The starting design is an 85-residue helical minibinder aimed at large ribosomal subunit protein uL24 from Betaproteobacteria.

Target sequence: MKKIRKGDSVVLLTGRDKGKQGTVTAVLENKLVIEGVNIYKKSVKPNPAAGVTGGMIDKTMPVHISNVAVVDGNGKPSRVGIKLVDGKKQRFLKTTGATLSA

Starting design: SRELLRRAKRAIRKGKRVLKLKGVSKKTKSQIRTLIFILQQLVDYVKEEDDPPTKKSFERQLRKRIRKLKRVIRRALRKARRRHQ

Folding the sequences together gives this model.
Amino acid sequence: MKKIRKGDSVVLLTGRDKGKQGTVTAVLENKLVIEGVNIYKKSVKPNPAAGVTGGMIDKTMPVHISNVAVVDGNGKPSRVGIKLVDGKKQRFLKTTGATLSA
Amino acid sequence: SRELLRRAKRAIRKGKRVLKLKGVSKKTKSQIRTLIFILQQLVDYVKEEDDPPTKKSFERQLRKRIRKLKRVIRRALRKARRRHQ
Repeated sequence: MKKIRKGDSVVLLTGRDKGKQGTVTAVLENKLVIEGVNIYKKSVKPNPAAGVTGGMIDKTMPVHISNVAVVDGNGKPSRVGIKLVDGKKQRFLKTTGATLSA
Repeated sequence: SRELLRRAKRAIRKGKRVLKLKGVSKKTKSQIRTLIFILQQLVDYVKEEDDPPTKKSFERQLRKRIRKLKRVIRRALRKARRRHQ
């Protein structure tokens, strides 16, 4: 069972975007893509045939999951635990005990 | 990976002791708290990961963060000595 999932609210713990919060939009094996976080400029080549003028665009890049924490109800970073509720595994926030949706 | 996990726990304990010192700046204490959190999370990931390449990736990150925490602790202790001597 993955501890951090698509749709989770997370915060960056370190790096250039430390302290920024966002929603997880994709989960890779050891990396996450987070909306509004880890954005880099990418040069786009002109393509007059397709109507593309060219220039710079923003591209969101994945971050290692060890640099990210789920945000609890108090806005604080929390580690995620797994517990059994009615025979089913359920994620919870170790700081507050609050249950996370699957 | 049992030895690596013991090293991580020792580094975490030392970091927590440094957090109690008066001669360490709030900025440095904040950095140590963040590194302790990252180490605790990586310990969980290493213990729970079944996929060998992914586990090795977590272990590499854990080693990196242990070294960083140790460097931050050493720097903090040197500065604390200078302020109180």

The binder's second helix rests F37 on the target's L13, A69, P77, S78 and R79, while its D44 and E48 pair with the target's basic side chains. Its third helix lies along the target's loop residues N30, H64, I65 and N67. All structures and binding effects here are computed rather than measured, so they may be mistaken.

## Step 1

Problem: If we make D44→E, Y45→L and R65→H in the starting design, do we lose affinity?

Solution: Yes, predicted affinity falls sharply. E44 keeps the salt bridges to the target's R79 and K94 and adds one to K3. However, L45 only grazes the target's I65, where tyrosine packed, and H65 loses arginine's hydrogen bond to the target's N67. The extra charge pair does not rescue the combination, and the starting design remains the working design.

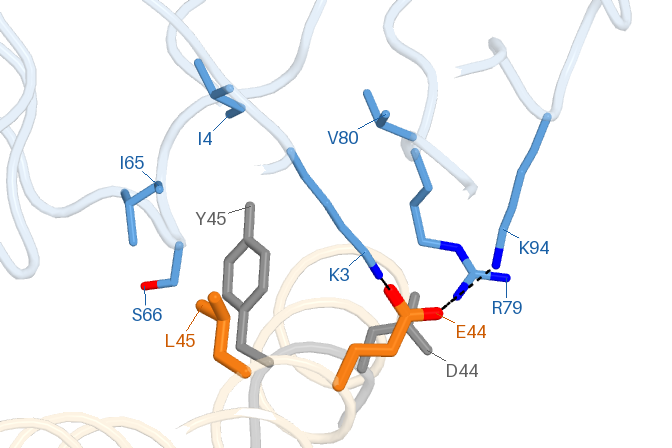
D44→E and Y45→L near the target's K3, I65, R79 and K94, with old side chains gray, new ones orange and target residues blue. In every panel, a dashed line is a polar contact in that particular model; the description keeps to bonds found in a majority of the models.

## Step 2

Problem: What verdict would you give F58→V with R65→Y?

Solution: Neutral; predicted binding is about flat. The small valine gives up phenylalanine's packing on the target's N30, H64 and I65. Tyrosine preserves the hydrogen bond to the target's N67, and the binder's Q61 gains one to S66, perhaps compensating. Neither substitution is kept.

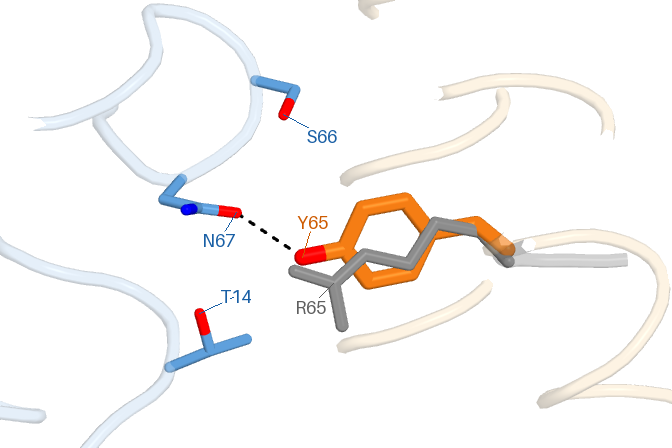
R65→Y beside the target's T14, S66 and N67.

## Step 3

Problem: Should I prioritize E48→D with F58→L when choosing which binders to make?

Solution: Yes, predicted binding rises. The shorter D48 retains the salt bridge to the target's K3 and now packs against it too, as does the binder's Y45. L58 touches only the target's N30, and the binder's I38 and S57 lose contacts. A closer fit around K3 may outweigh those losses, though neither substitution is tested alone. Both enter the working design.

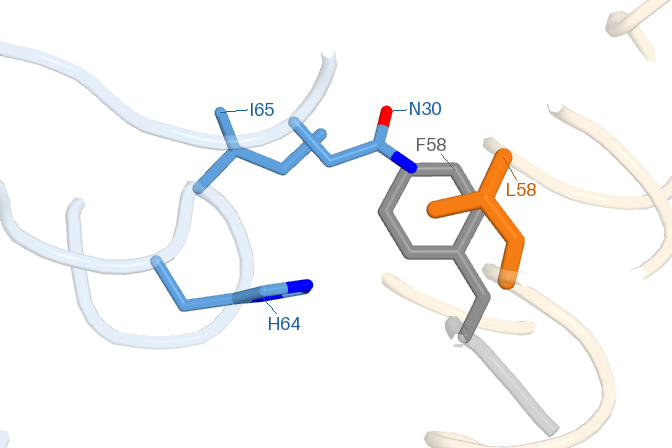
F58→L beside the target's N30, H64 and I65.

## Step 4

Problem: Does P53→K with T54→L bring about stronger binding than that of the working design?

Solution: No, computed binding roughly matches it. Neither proline nor lysine at 53 holds a steady contact. Leucine packs on the target's E29 and N30, which threonine only brushed, and adds a backbone hydrogen bond to N30. These contacts bring no evident gain, and the pair is set aside.

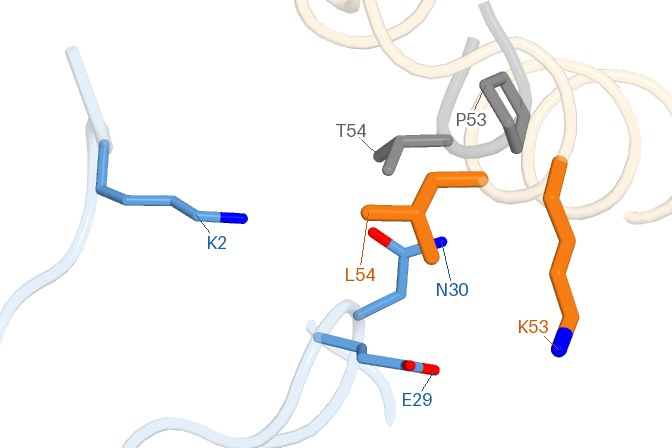
T54→L and P53→K near the target's K2, E29 and N30.

## Step 5

Problem: How would Q40→E, T54→L and S57→D change the interaction with the target?

Solution: They are predicted to strengthen it. E40 packs on the target's R79 as glutamine did, and L54 repeats its contacts from step 4. D57 hydrogen-bonds to the target's N30 and H64, where serine hardly reached N30. The binder's Q41 also gains a hydrogen bond to the backbone of the target's I65. Aspartate bridging two loops is a plausible cause, though it is not isolated. All three are carried forward.

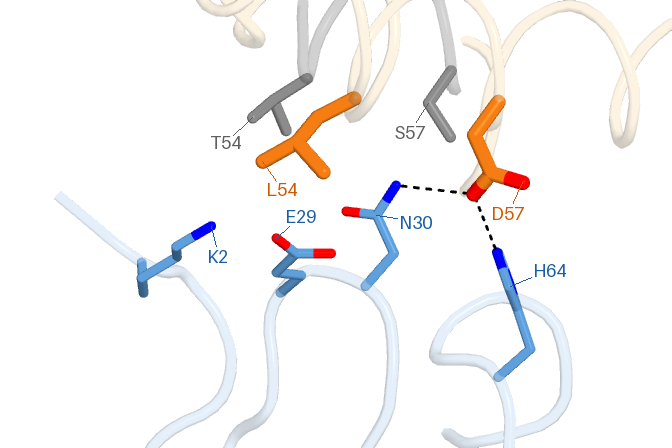
T54→L and S57→D near the target's E29, N30 and H64.

## Step 6

Problem: Relative to the working design, would I38→M with R65→K be expected to raise or lower binding?

Solution: Neither; it would likely stay about the same. Methionine takes over isoleucine's packing on the target's L13, and lysine donates a hydrogen bond to the target's N67 as arginine did. Each conservative replacement appears to do the same job, and neither is adopted.

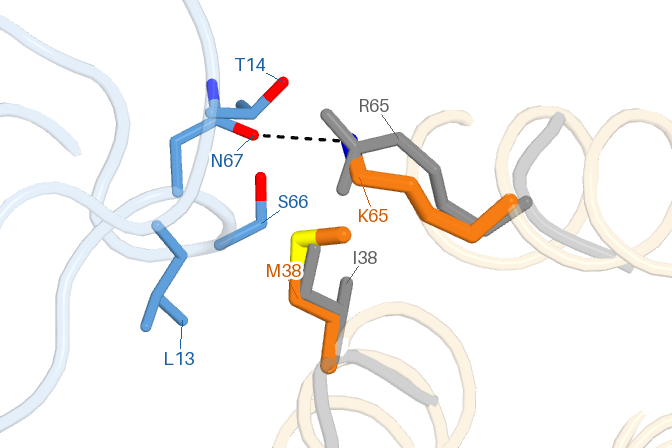
I38→M and R65→K near the target's L13, T14, S66 and N67.

## Step 7

Problem: If we make Q41→M and Q61→I, do we lose affinity?

Solution: No, predicted affinity is roughly kept. Methionine cannot make glutamine's hydrogen bonds to the target backbone at I65 and V68, but it packs on S66 and R79, which may make up the difference. I61 still rests on the target's H64. The working design is unchanged.

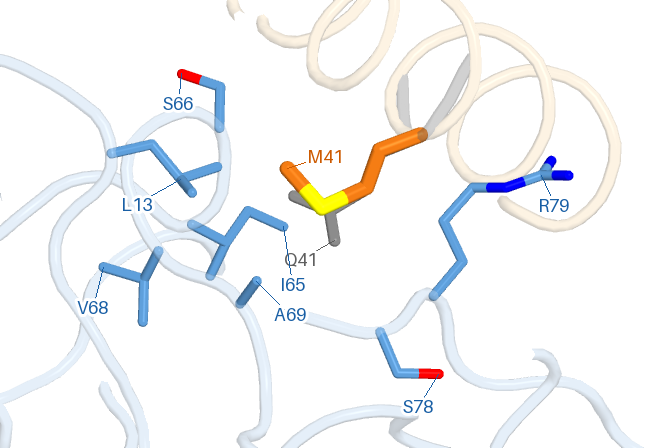
Q41→M among the target's I65, S66, V68 and R79.

## Step 8

Problem: What verdict would you give D44→T, D57→N and R65→M?

Solution: Strongly unfavourable; predicted binding drops a long way. Uncharged T44 loses the salt bridges to the target's R79 and K94, and M65 loses the hydrogen bond to N67. N57 still bonds to the target's N30 and H64, so the other two look likelier causes, although its lost charge could matter. None is retained.

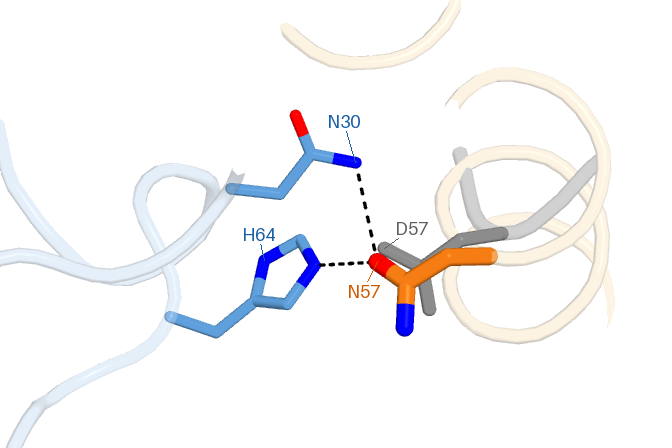
D57→N beside the target's N30 and H64.

## Step 9

Problem: Should I prioritize E40→Q, D48→W and D57→Q?

Solution: No, predicted binding falls. Q40 still packs on the target's R79. Tryptophan covers the target's K3 and I82 but forfeits the salt bridge to K3, while the longer Q57 bonds to N30 and misses H64. The added bulk apparently cannot replace these polar contacts, and the set is dropped.

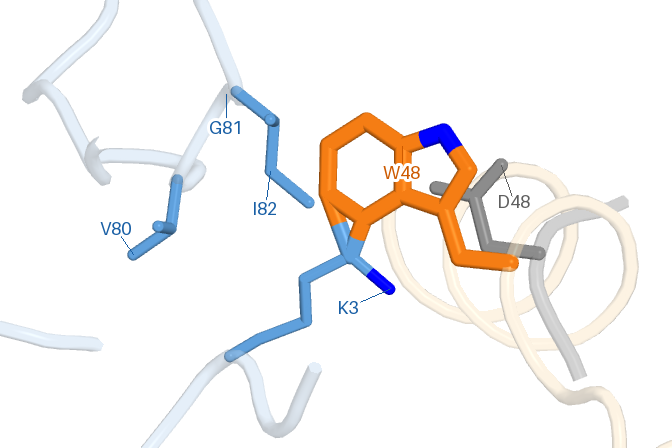
D48→W beside the target's K3 and I82.

## Step 10

Problem: Does F37→P with D57→R bring about stronger binding?

Solution: No, modelled binding weakens greatly. Proline abandons phenylalanine's broad patch, scarcely reaching the target's L13, and may also distort the helix. R57 finds a salt bridge with the target's E29 but gives up the hydrogen bonds to N30 and H64. Both helices lose contacts, and the working design stands.

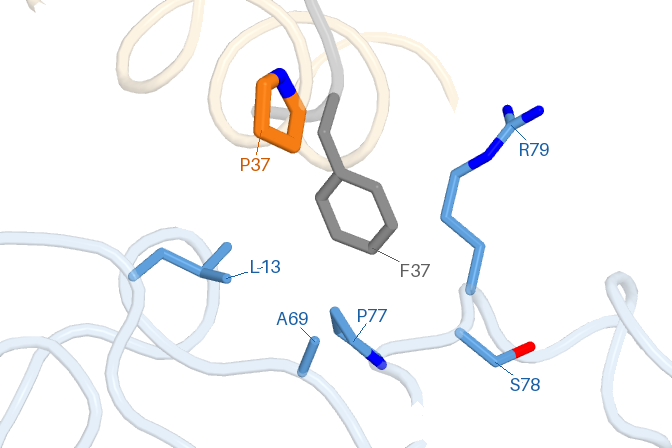
F37→P facing the target's L13, A69, P77, S78 and R79.

## Step 11

Problem: How would F37→Q, L54→I and L58→I change the interaction?

Solution: They are expected to weaken it. Of phenylalanine's partners on the target, polar Q37 keeps only L13. The isoleucines, which branch closer to the backbone than leucine, also cover less: I54 loses the target's E29, and I58 loses I65 and only skims N30. Reduced packing probably explains the decline, and all three are discarded.

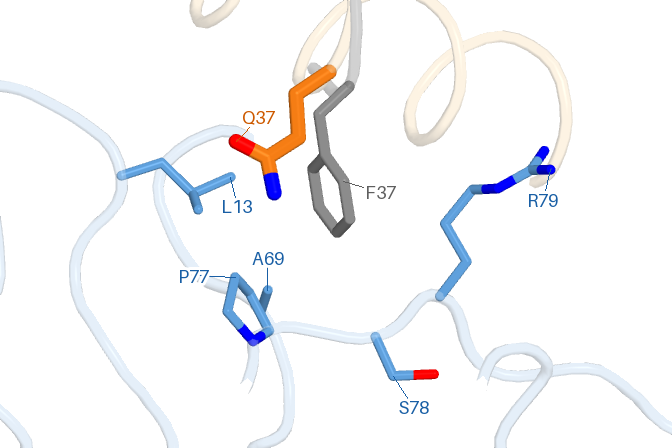
F37→Q facing the target's L13, A69, P77, S78 and R79.

## Step 12

Problem: Would F37→M with D44→Y be expected to raise or lower binding?

Solution: Lower it, most likely. Methionine covers most of phenylalanine's patch, missing only the target's A69. Y44 packs on the target's K3 but loses the salt bridges to R79 and K94, and the binder's D48 loses its bridge to K3. The broken charge pairs may matter most. Neither change is kept.

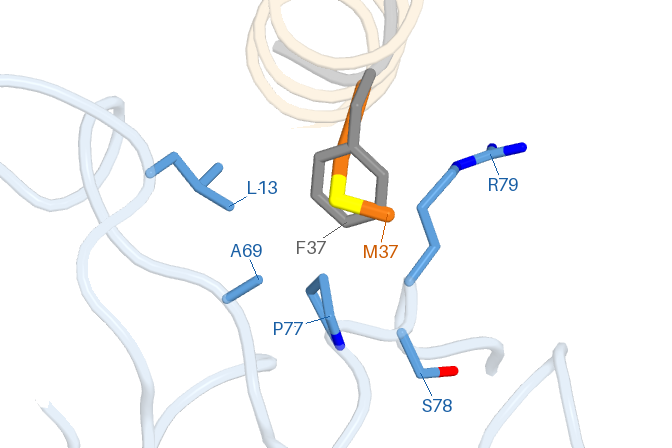
F37→M facing the target's L13, A69, P77, S78 and R79.

## Step 13

Problem: If we make F37→Y, Y45→H and E49→D, do we lose affinity?

Solution: Yes, predicted affinity falls. Y37 gains hydrogen bonds to the target backbone at P77, S78 and R79, but no longer packs on A69 or S78. H45 keeps tyrosine's contacts with the target's K3 and I65, and position 49 stays peripheral. The contacts do not clearly explain the loss, though burying a hydroxyl may carry a cost. The working design stays.

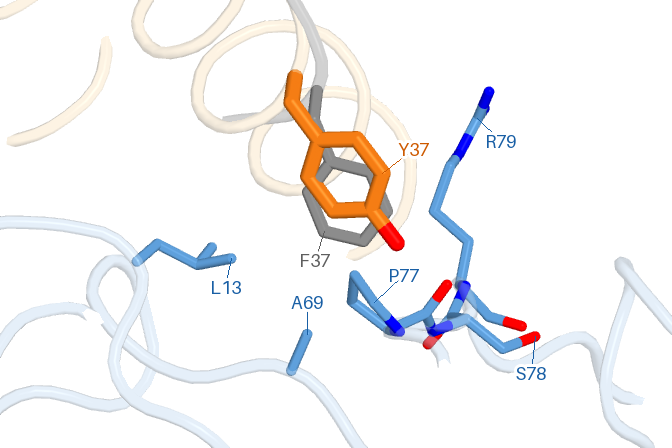
F37→Y facing the target's L13, A69, P77, S78 and R79.

## Step 14

Problem: What verdict would you give E40→Q, Y45→D and Q61→E?

Solution: Neutral; computed binding hardly moves. D45 trades tyrosine's packing on the target's K3 and I65 for a salt bridge with K3, possibly an even exchange. Q40 and E61 keep their contacts with the target's R79 and H64, respectively, suggesting that charge matters little at either position. These are not carried forward.

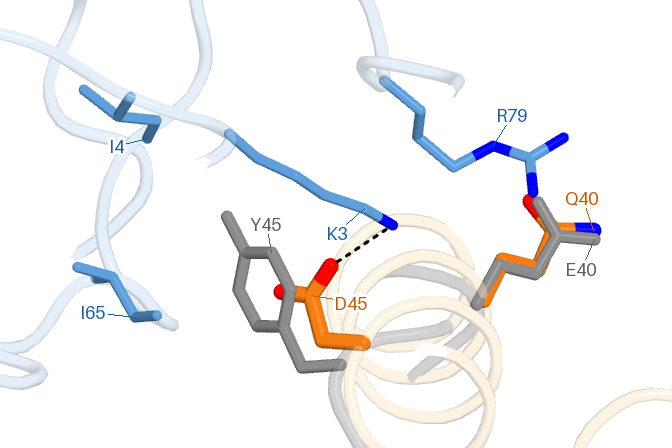
Y45→D and E40→Q near the target's K3, I65 and R79.

## Step 15

Problem: Should I prioritize Q41→V with D57→S?

Solution: No, predicted binding falls steeply. Valine loses glutamine's hydrogen bonds to the target backbone and, unlike methionine in step 7, seems too short to substitute packing. Serine gives up the bonds to the target's N30 and H64, and the binder's L58 slips off the target's I65. The pair is passed over.

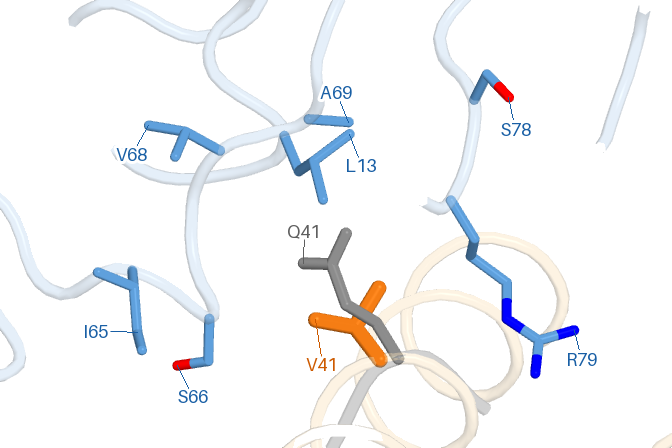
Q41→V among the target's I65, S66, V68 and R79.

## Step 16

Problem: Does T34→Y with D44→E and D57→Q bring about stronger binding?

Solution: No, predicted binding is much weaker. Y34 adds the target's K18 to its L13 contact, and E44 again pairs with K3, R79 and K94. But Q57 loses both of aspartate's hydrogen bonds, and the binder's Q41 and L58 let go of the target's I65. Position 57 is a likely contributor, although E44 also accompanied the large loss in step 1. None is adopted.

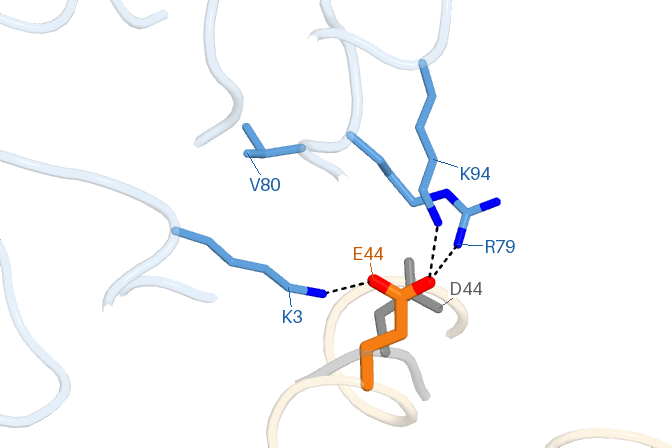
D44→E beside the target's K3, R79 and K94.

## Step 17

Problem: How would T34→I with L54→R change the interaction?

Solution: It is predicted to change little. I34 only brushes the target's L13, where threonine packed. R54 keeps leucine's contacts and adds a salt bridge to the target's E29, but the binder's D51 now sits near that same negative charge, perhaps offsetting the benefit. The working design is unchanged.

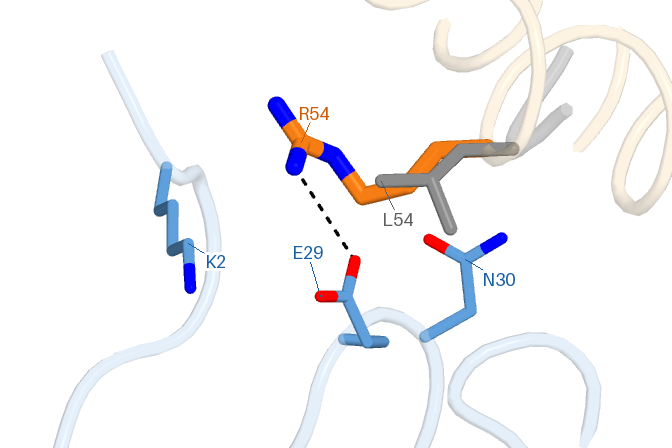
L54→R beside the target's K2, E29 and N30.

## What this target wants

The best design overall comes from step 5 and carries Q40→E, E48→D, T54→L, S57→D and F58→L. It is predicted to bind far better than the start, with a confidently modelled interface.

Final design: SRELLRRAKRAIRKGKRVLKLKGVSKKTKSQIRTLIFILEQLVDYVKDEDDPPLKKDLERQLRKRIRKLKRVIRRALRKARRRHQ

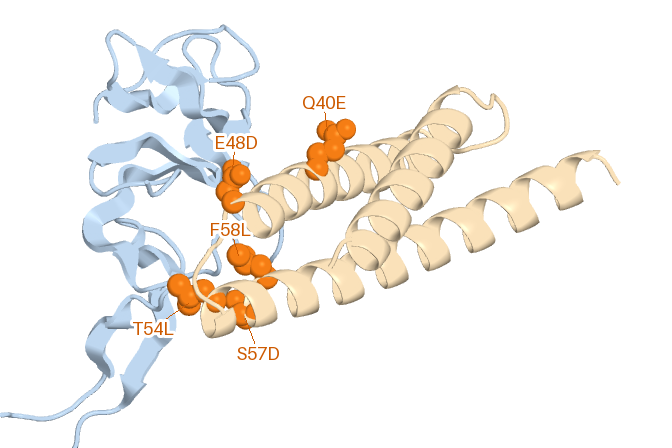
The whole final complex, with the target pale blue, the binder pale orange and side chains that differ from the start as orange spheres.

On the binder's second helix, the predictions favor phenylalanine at 37 against the target's L13, A69 and P77 to R79. They favor aspartate at 44 for the target's R79 and K94, and at 48 for K3. Position 41 suits glutamine, which bonds to the target backbone, or methionine, which is long enough to pack.

On the third helix, they favor aspartate at 57 between the target's N30 and H64, flanked by leucines at 54 and 58, and a hydrogen-bond donor at 65 that reaches the target's N67. Binder positions 38, 40 and 61 appear more tolerant.

The predictions argue against replacing the binder's F37, D44 or D57, since every design that does so fares worse, even with similar side chains. They also discourage valine at 41 and tryptophan at 48. Because substitutions always come in groups, these preferences remain inferences, and an extra salt bridge or hydrogen bond does not by itself ensure better predicted binding.